Researcher: Our target is an SgcJ/EcaC family oxidoreductase from Pseudomonas, possibly just one domain of it: MKGITLLALLALPFAAHATPQCPAKPDVASLFDRWNAALLTGEPAQVAATYGADAVLLPTLSNRVRMTHDERLDYFQHFLANKPSGRIVSRTSQAACDSALDAGIYEFTFATTGETVQARYSFNYRWDGQQWLIASHHSSLMPEAAH

The starting binder is an antibody Fv: VH: QVQLQQSDAELVKPGASVKISCKASGYNSIGIFMHWVKQKPEQGLEWIGYILLEVGKTKYNEKFKGKATLTADKSSSTAYMQLNSLTSEDSAVYFCKMSSGDYWGQGTTLTVSS VL: DIVMTQSQKFMSTSLGNRVSVTCKASQNIGNKLAWFQQKPGQSPKTLIYSASSRQSGVPDRFTGSGSGTDFTLTINNVQSEDLAEYFCQQNYGGRRTFGGGTKLEIK

This is the structural model for those sequences.
Amino acid sequence: MKGITLLALLALPFAAHATPQCPAKPDVASLFDRWNAALLTGEPAQVAATYGADAVLLPTLSNRVRMTHDERLDYFQHFLANKPSGRIVSRTSQAACDSALDAGIYEFTFATTGETVQARYSFNYRWDGQQWLIASHHSSLMPEAAH
Amino acid sequence: QVQLQQSDAELVKPGASVKISCKASGYNSIGIFMHWVKQKPEQGLEWIGYILLEVGKTKYNEKFKGKATLTADKSSSTAYMQLNSLTSEDSAVYFCKMSSGDYWGQGTTLTVSS
Amino acid sequence: DIVMTQSQKFMSTSLGNRVSVTCKASQNIGNKLAWFQQKPGQSPKTLIYSASSRQSGVPDRFTGSGSGTDFTLTINNVQSEDLAEYFCQQNYGGRRTFGGGTKLEIK
Repeated sequence: MKGITLLALLALPFAAHATPQCPAKPDVASLFDRWNAALLTGEPAQVAATYGADAVLLPTLSNRVRMTHDERLDYFQHFLANKPSGRIVSRTSQAACDSALDAGIYEFTFATTGETVQARYSFNYRWDGQQWLIASHHSSLMPEAAH
Repeated sequence: QVQLQQSDAELVKPGASVKISCKASGYNSIGIFMHWVKQKPEQGLEWIGYILLEVGKTKYNEKFKGKATLTADKSSSTAYMQLNSLTSEDSAVYFCKMSSGDYWGQGTTLTVSS
Repeated sequence: DIVMTQSQKFMSTSLGNRVSVTCKASQNIGNKLAWFQQKPGQSPKTLIYSASSRQSGVPDRFTGSGSGTDFTLTINNVQSEDLAEYFCQQNYGGRRTFGGGTKLEIK
């Protein structure tokens, strides 16, 4: 005996469009710690690797803006000579989908000379699809006399 | 091969001013503090201050504010220290010292005598 | 101001001996201490930074030790070229201060 065929009318769902995906919100303090740990290696290439390919560096101890990997490498070749380490004095941070801001005051200590230098800073980080990299870093010496 | 060459010894009268030079060669100025140090016999060493050569920022020992003025001419790679209102207490050997490595000038002897 | 005290102004020793130069800070300075050597008629030379780190080119017979307030420069196997004055310097505060110096003589 022939079976009964039941034809079900299936409603086709409309295709849902994929929503943009944000990476996990970065821990901004850990991004600074990565950069500071790179300073402590004494290797300019390690520090330069924390910056994105098109990153802009406005450095603490040079009037010249660094726009390329080689220019940032050159700056850190000299900056690392006296074994700097950084400490956050004050911080304000913000995060968006693919960007983060870390801004405030930090202090460098140069181990070989005992010099300390305070600067006002900003790090602007960008998600590149795989990691958080520095897109812009501005660091300026304090304008008032330190006492 | 960094070298620091200071200006020659000075003999000056009380009340005058003097400008001691420290010419640097064989260096890049990025991250370079130029320090100045005073040495008197039997009184030891005193830190005067520094200048950041690339950017011109200074810091002074409070004891030397108004006495010493630190400047730099980046185009000639020369740091300067001017000493004002000289007295016999300013008679000493003055050294410049570069923060990068262990580079000292040869010293400049200042004698303040009437 | 942070006062740096080198209690011995003069020390005398023989070649090959071990000597210790001491320096005391008036307050805790952590490891923010340098040692300098100055030979007669010469500019000072950095021996030790950060209390115990040797400057490049300094022989390993020079060692620095201590932290906080009490610091020591030890010279092992003293050589004739070690005839010099030795100074400590603190760099903890914004204003650097030096010890009074210790003159090492070789008899």

How does it sit?

Modeller: Every structure and binding effect here is a computational prediction, with no experimental measurement behind it. Numbering runs sequentially along the heavy chain (HC) and light chain (LC).

HC N28 and I30 lie against the target helix bearing H78, while HC L52 and V55 cover target L61. HC F33, H35 and Y50 gather around target E115, and HC K57 reaches target L141 and M142. LC Y49, S50, N91 and R96 line the target's A111 to E115 turn.

Researcher: Say we engineer in HC I30->L + HC L52->Y + LC Y49->W + LC N91->D. Gain, loss, or no real change?

Modeller: A large predicted loss. Beforehand, HC I30 touches target Y75 and H78, HC L52 meets L61, LC Y49 covers A111 and T112, and LC N91 hydrogen-bonds to the T113 backbone. The variant has no reliable pose, so I cannot single out a culprit.

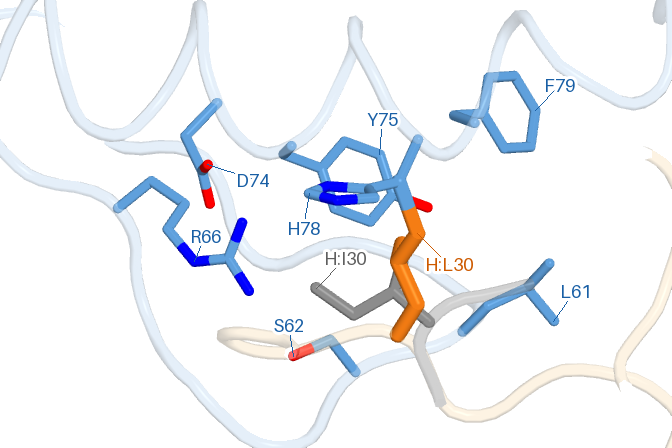
HC I30->L near target L61, Y75 and H78, with the old side chain gray, the new one orange and target residues blue. Here and below, any dashes link polar atoms that lie close in one sampled model; the text counts only contacts that most of the models share.

Researcher: Could HC N28->L + HC F33->W + LC Y49->E + LC R96->P cost the binder some grip?

Modeller: Yes, the predicted grip loosens greatly, with no trustworthy placement. The swaps enlarge HC F33 against target F110, E115 and V117, remove LC R96's salt bridge to E115, and alter the contacts with H78 and T112. Any could contribute.

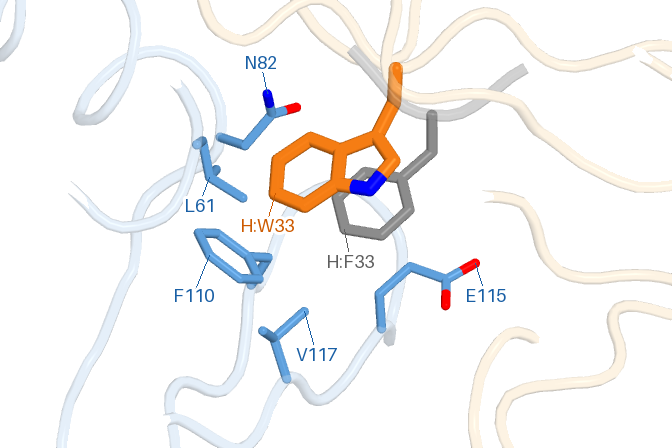
HC F33->W near target F110, E115 and V117.

Researcher: Does HC L52->I strengthen or weaken the complex?

Modeller: It strengthens it in the prediction, and becomes the baseline. Both side chains rest against target L61 from CDR-H2. Isoleucine branches closer to the backbone and may fit that leucine more snugly, though the contacts alone do not explain the gain.

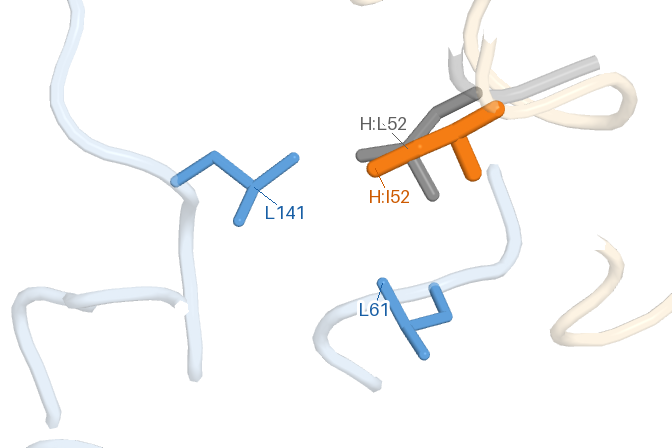
HC L52->I beside target L61 and L141.

Researcher: If we swap in HC H35->R, does the binder hold on any differently?

Modeller: Yes, it is predicted to lose hold badly. The histidine hydrogen-bonds to target E115, whereas the arginine variant finds no dependable pose. Opposite charges look attractive, but arginine is probably too long for this spot at the base of CDR-H1.

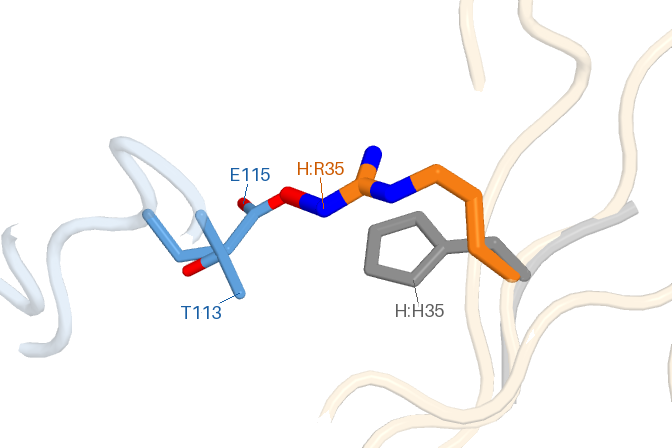
HC H35->R near target T113 and E115.

Researcher: Say whether LC Y49->F raises binding.

Modeller: It doesn't; predicted binding is flat, so tyrosine stays. This framework ring keeps touching target K83 and T112 while losing A111, suggesting that the hydroxyl adds little.

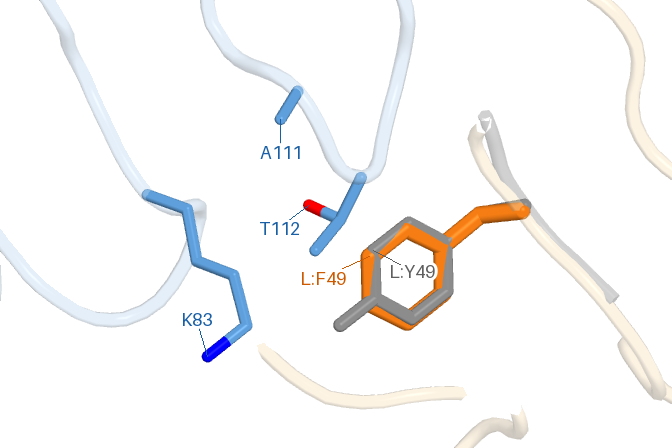
LC Y49->F beside target K83, A111 and T112.

Researcher: Does HC Y50->L + LC Y49->F + LC R96->K bind less or more avidly than the baseline?

Modeller: Less avidly, as modelled. HC L50 still meets target E115, but LC K96 only grazes the turn, losing arginine's salt bridge to E115 and hydrogen bond to the T113 backbone. LC Y49->F is neutral alone, so suspicion falls on the other swaps.

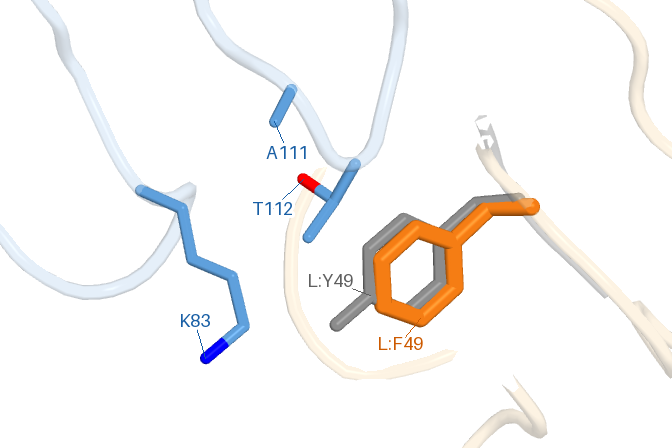
LC Y49->F, one of this round's swaps, with target K83, A111 and T112.

Researcher: Suppose we introduce HC N28->E. Gain, loss, or no real change?

Modeller: No real change is predicted, and asparagine stays. Glutamate keeps the contact with target H78 but brings its negative charge close to target D74, apparently a tolerable mismatch.

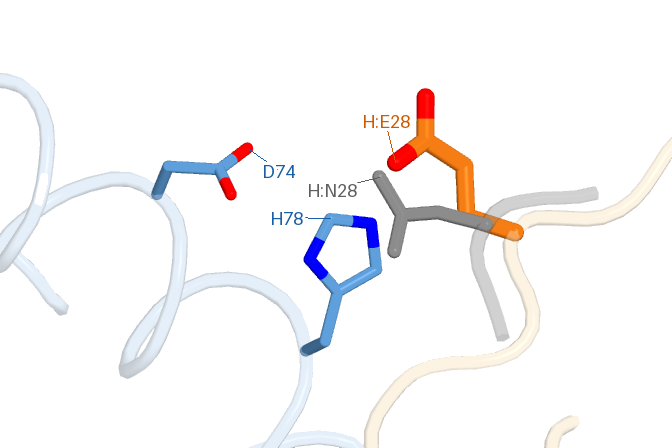
HC N28->E near target D74 and H78.

Researcher: Could HC K57->Y loosen the grip?

Modeller: No, the predicted grip tightens, and we carry it forward. Lysine touches target L141 and hydrogen-bonds to the M142 backbone. Tyrosine drops that bond, but its broad ring plausibly covers the leucine better. Elsewhere HC F33 gains target L61, while HC Y50 slips off E115 and LC Y49 off K83.

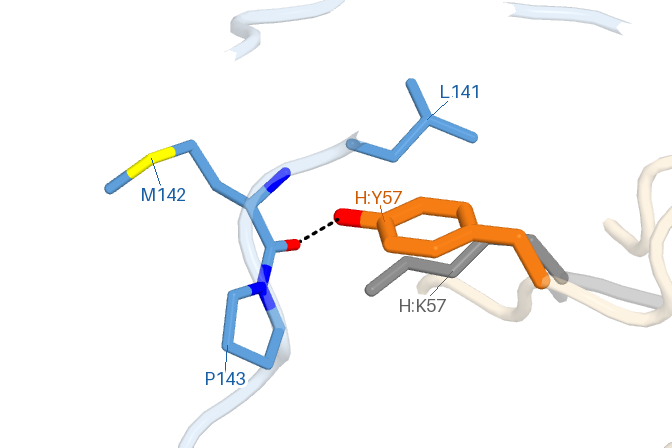
HC K57->Y beside target L141, M142 and P143.

Researcher: Does HC Y50->H + HC Y57->F + LC Y49->F make the complex stronger or weaker?

Modeller: Weaker, by prediction. HC position 50 is marginal either way, HC F57 retains target L141, and LC F49 retains T112. HC F33 loses target L61, but little else changes, so the cause is unclear.

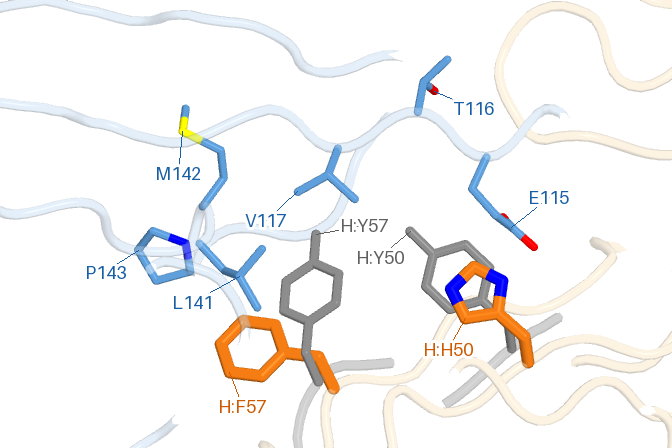
HC Y57->F and HC Y50->H near target E115, V117 and L141.

Researcher: With LC S50->W + LC N91->T + LC R96->S, is the hold any different?

Modeller: Yes, the modelled hold is far poorer. LC W50 keeps the hydrogen bond to the target A111 backbone and adds contact with A111 and T112, while LC T91 still meets G114. But LC S96 loses arginine's bond, now to the G114 backbone, and LC Y49 leaves T112. Other contacts shift too, so the blame cannot be placed.

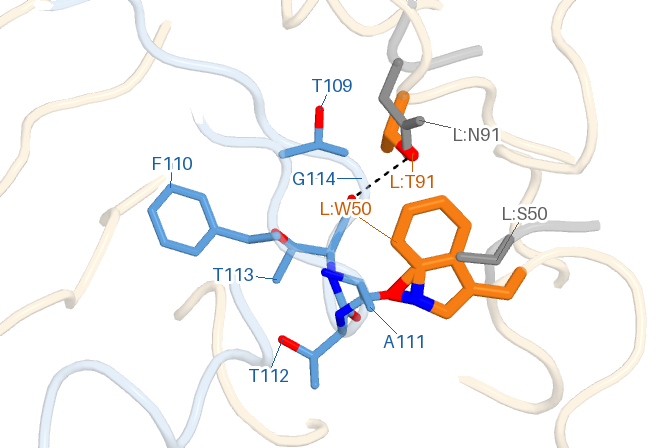
LC S50->W and LC N91->T along target A111, T112 and G114.

Researcher: Tell me whether HC S100->A + LC K32->R + LC Y92->L raises binding.

Modeller: It does in the prediction, giving a new baseline. In CDR-L1, lysine only brushes target T109, whereas arginine's longer, donor-rich side chain hydrogen-bonds to T116. HC A100 stays marginal, and LC position 92 has no lasting contact either way. HC S99 also gains a hydrogen bond to target N82, HC F33 regains F110 and HC Y50 regains E115. The credit belongs to the set.

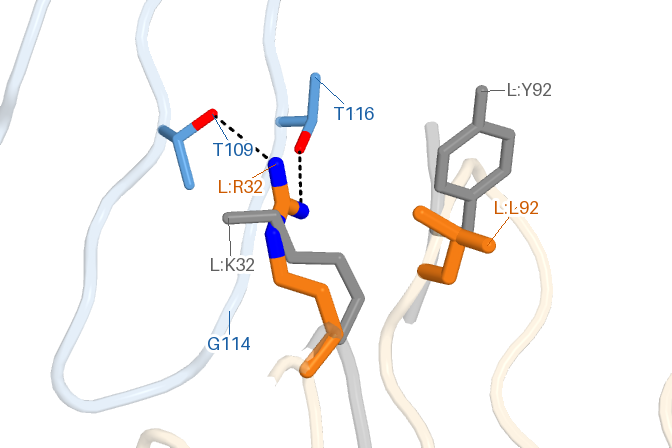
LC K32->R and LC Y92->L with target T109, G114 and T116.

Researcher: Is HC G101->W + LC I29->V + LC S53->T + LC R96->L a less or more avid binder than the baseline?

Modeller: More avid, as computed, and the whole set is kept. Where glycine makes no stable contact, HC W101 lies against target T113 and G114, hydrogen-bonds to the A111 backbone and pairs backbone to backbone with T113. HC A100 also bonds to the T113 backbone, HC I30 gains L61 and HC Y57 gains M142. LC positions 29 and 53 stay off the target.

LC L96 gives up the T113 bond and E115 salt bridge, and some HC contacts with target F110, E115 and S62 go too. CDR-H3 seems to take over the turn, making the arginine dispensable, though no swap is isolated.

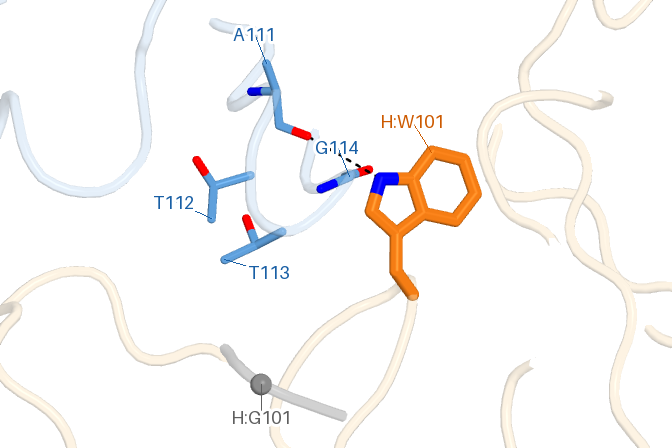
HC G101->W at target A111 to G114, with the old binder laid onto the new pose.

Researcher: Say we build in HC V55->H. Gain, loss, or no real change?

Modeller: A large loss is predicted. Valine nestles against target L61, S62 and N63. Histidine loses S62, and HC I52 comes off L61. The larger polar ring probably disturbs a close fit, despite a new hydrogen bond from HC S99 to the target T113 backbone.

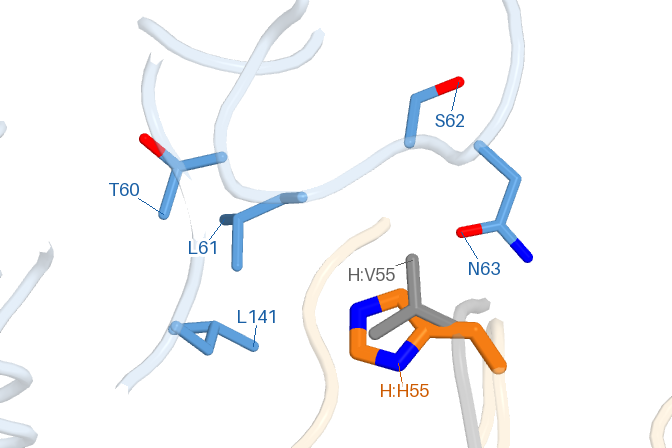
HC V55->H beside target L61, S62 and N63.

Researcher: Could HC I52->Y cost the binder some grip?

Modeller: Yes, the modelled grip loosens sharply. Tyrosine still touches target L61 and even hydrogen-bonds to its backbone, but HC I30 and V55 lose L61, and I30 also loses Y75. The ring appears to crowd out its neighbours. Tyrosine here also features in the first round's loss.

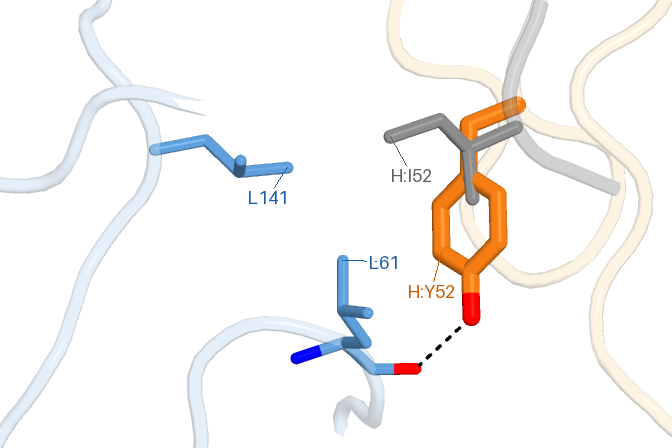
HC I52->Y beside target L61 and L141.

Researcher: Does HC T58->S + HC A100->L + LC G94->S strengthen or weaken the complex?

Modeller: It weakens it greatly in the prediction. HC L100 keeps alanine's hydrogen bonds to target T113 and E115 and adds contact with E115. However, HC W101 loses its backbone pairing with T113, and HC I30 loses Y75. HC position 58 still just skims target E144, and LC position 94 loses a faint touch on T116. Leucine's bulk may displace CDR-H3, but it is not tried alone.

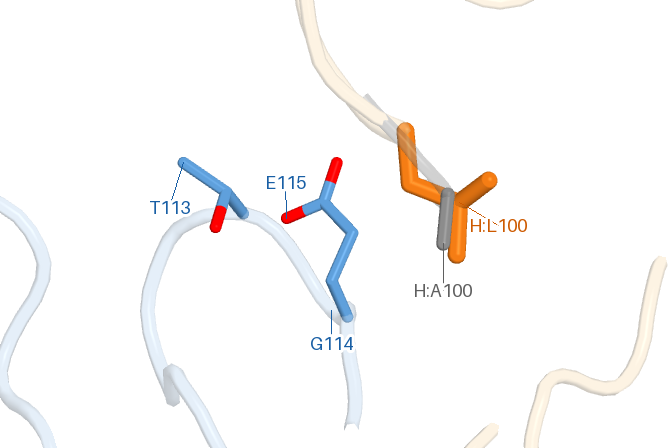
HC A100->L beside target T113, G114 and E115.

Researcher: If we swap in HC N28->L alone, does the binder hold on differently?

Modeller: Yes, it is expected to lose hold. Asparagine now only skims target H78 and A81, leucine makes no lasting contact, and HC I30 loses target L61. Since glutamate is tolerated earlier, a polar residue may suit this edge of CDR-H1 better.

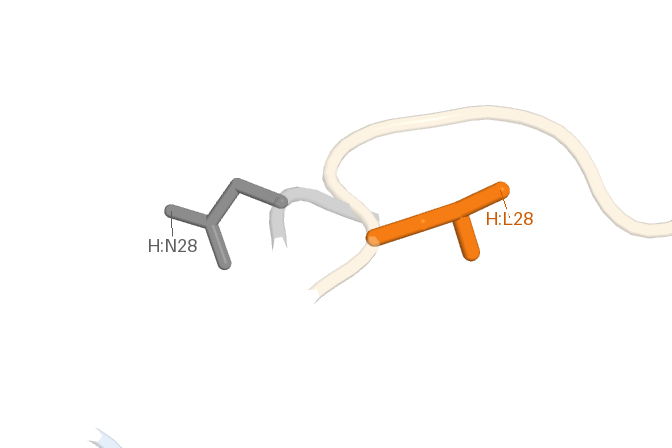
HC N28->L, with the old binder laid onto the new pose and no target residue close enough to draw.

Researcher: Say whether HC N28->Y + HC S29->T + HC Y57->M + HC S99->A raises binding.

Modeller: It doesn't; predicted binding falls steeply. HC M57 keeps target L141 but loses tyrosine's contact with M142 and the hydrogen bond it makes to that backbone in this baseline. HC Y28 and T29 sit clear of the target, and HC A99 touches T113 as serine does. HC W101 also loses its bond to target A111, so several changes may share the cost.

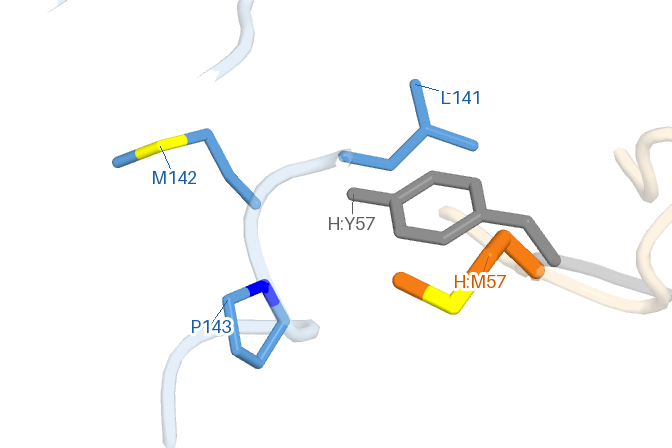
HC Y57->M beside target L141, M142 and P143.

Researcher: Which design comes out best overall?

Modeller: The one carrying HC L52->I + HC K57->Y + HC S100->A + HC G101->W + LC I29->V + LC K32->R + LC S53->T + LC Y92->L + LC R96->L. It is predicted to bind far better than the start, with a confidently modelled interface: VH: QVQLQQSDAELVKPGASVKISCKASGYNSIGIFMHWVKQKPEQGLEWIGYIILEVGYTKYNEKFKGKATLTADKSSSTAYMQLNSLTSEDSAVYFCKMSAWDYWGQGTTLTVSS VL: DIVMTQSQKFMSTSLGNRVSVTCKASQNVGNRLAWFQQKPGQSPKTLIYSASTRQSGVPDRFTGSGSGTDFTLTINNVQSEDLAEYFCQQNLGGRLTFGGGTKLEIK

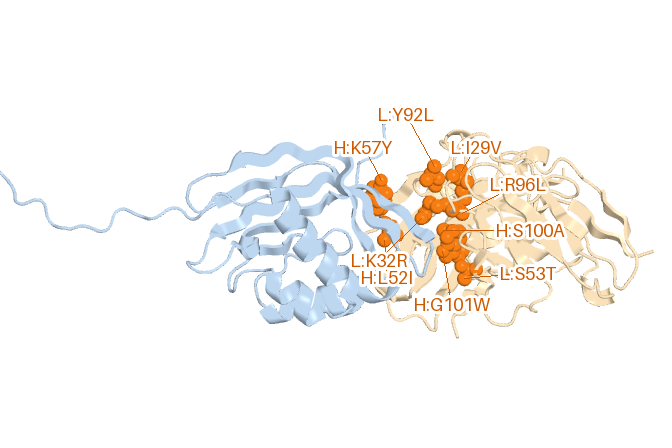
The whole final complex, with the target pale blue, the binder pale orange and side chains that differ from the start as orange spheres.

Researcher: So what does this target want from a binder?

Modeller: The predictions favor compact, branched hydrophobic residues around target L61, as at HC I30, I52 and V55, and a tyrosine at HC 57 over target L141 and M142. Nearby, HC K65 forms a salt bridge with target E144.

Along the target's A111 to T116 turn, they favor backbone hydrogen bonding, with HC F33 and H35 holding E115. The best design uses a small HC A100, a large HC W101, and the donors LC R32 and N91, although the new residues among these only arrive in groups.

They disfavor rings at HC 52 and 55, arginine at HC 35 and leucine at HC 28. Replacing LC R96 accompanies a gain only in the set that also brings CDR-H3 onto the turn. An added hydrogen bond or contact is a poor bargain when it costs the neighbouring residues theirs.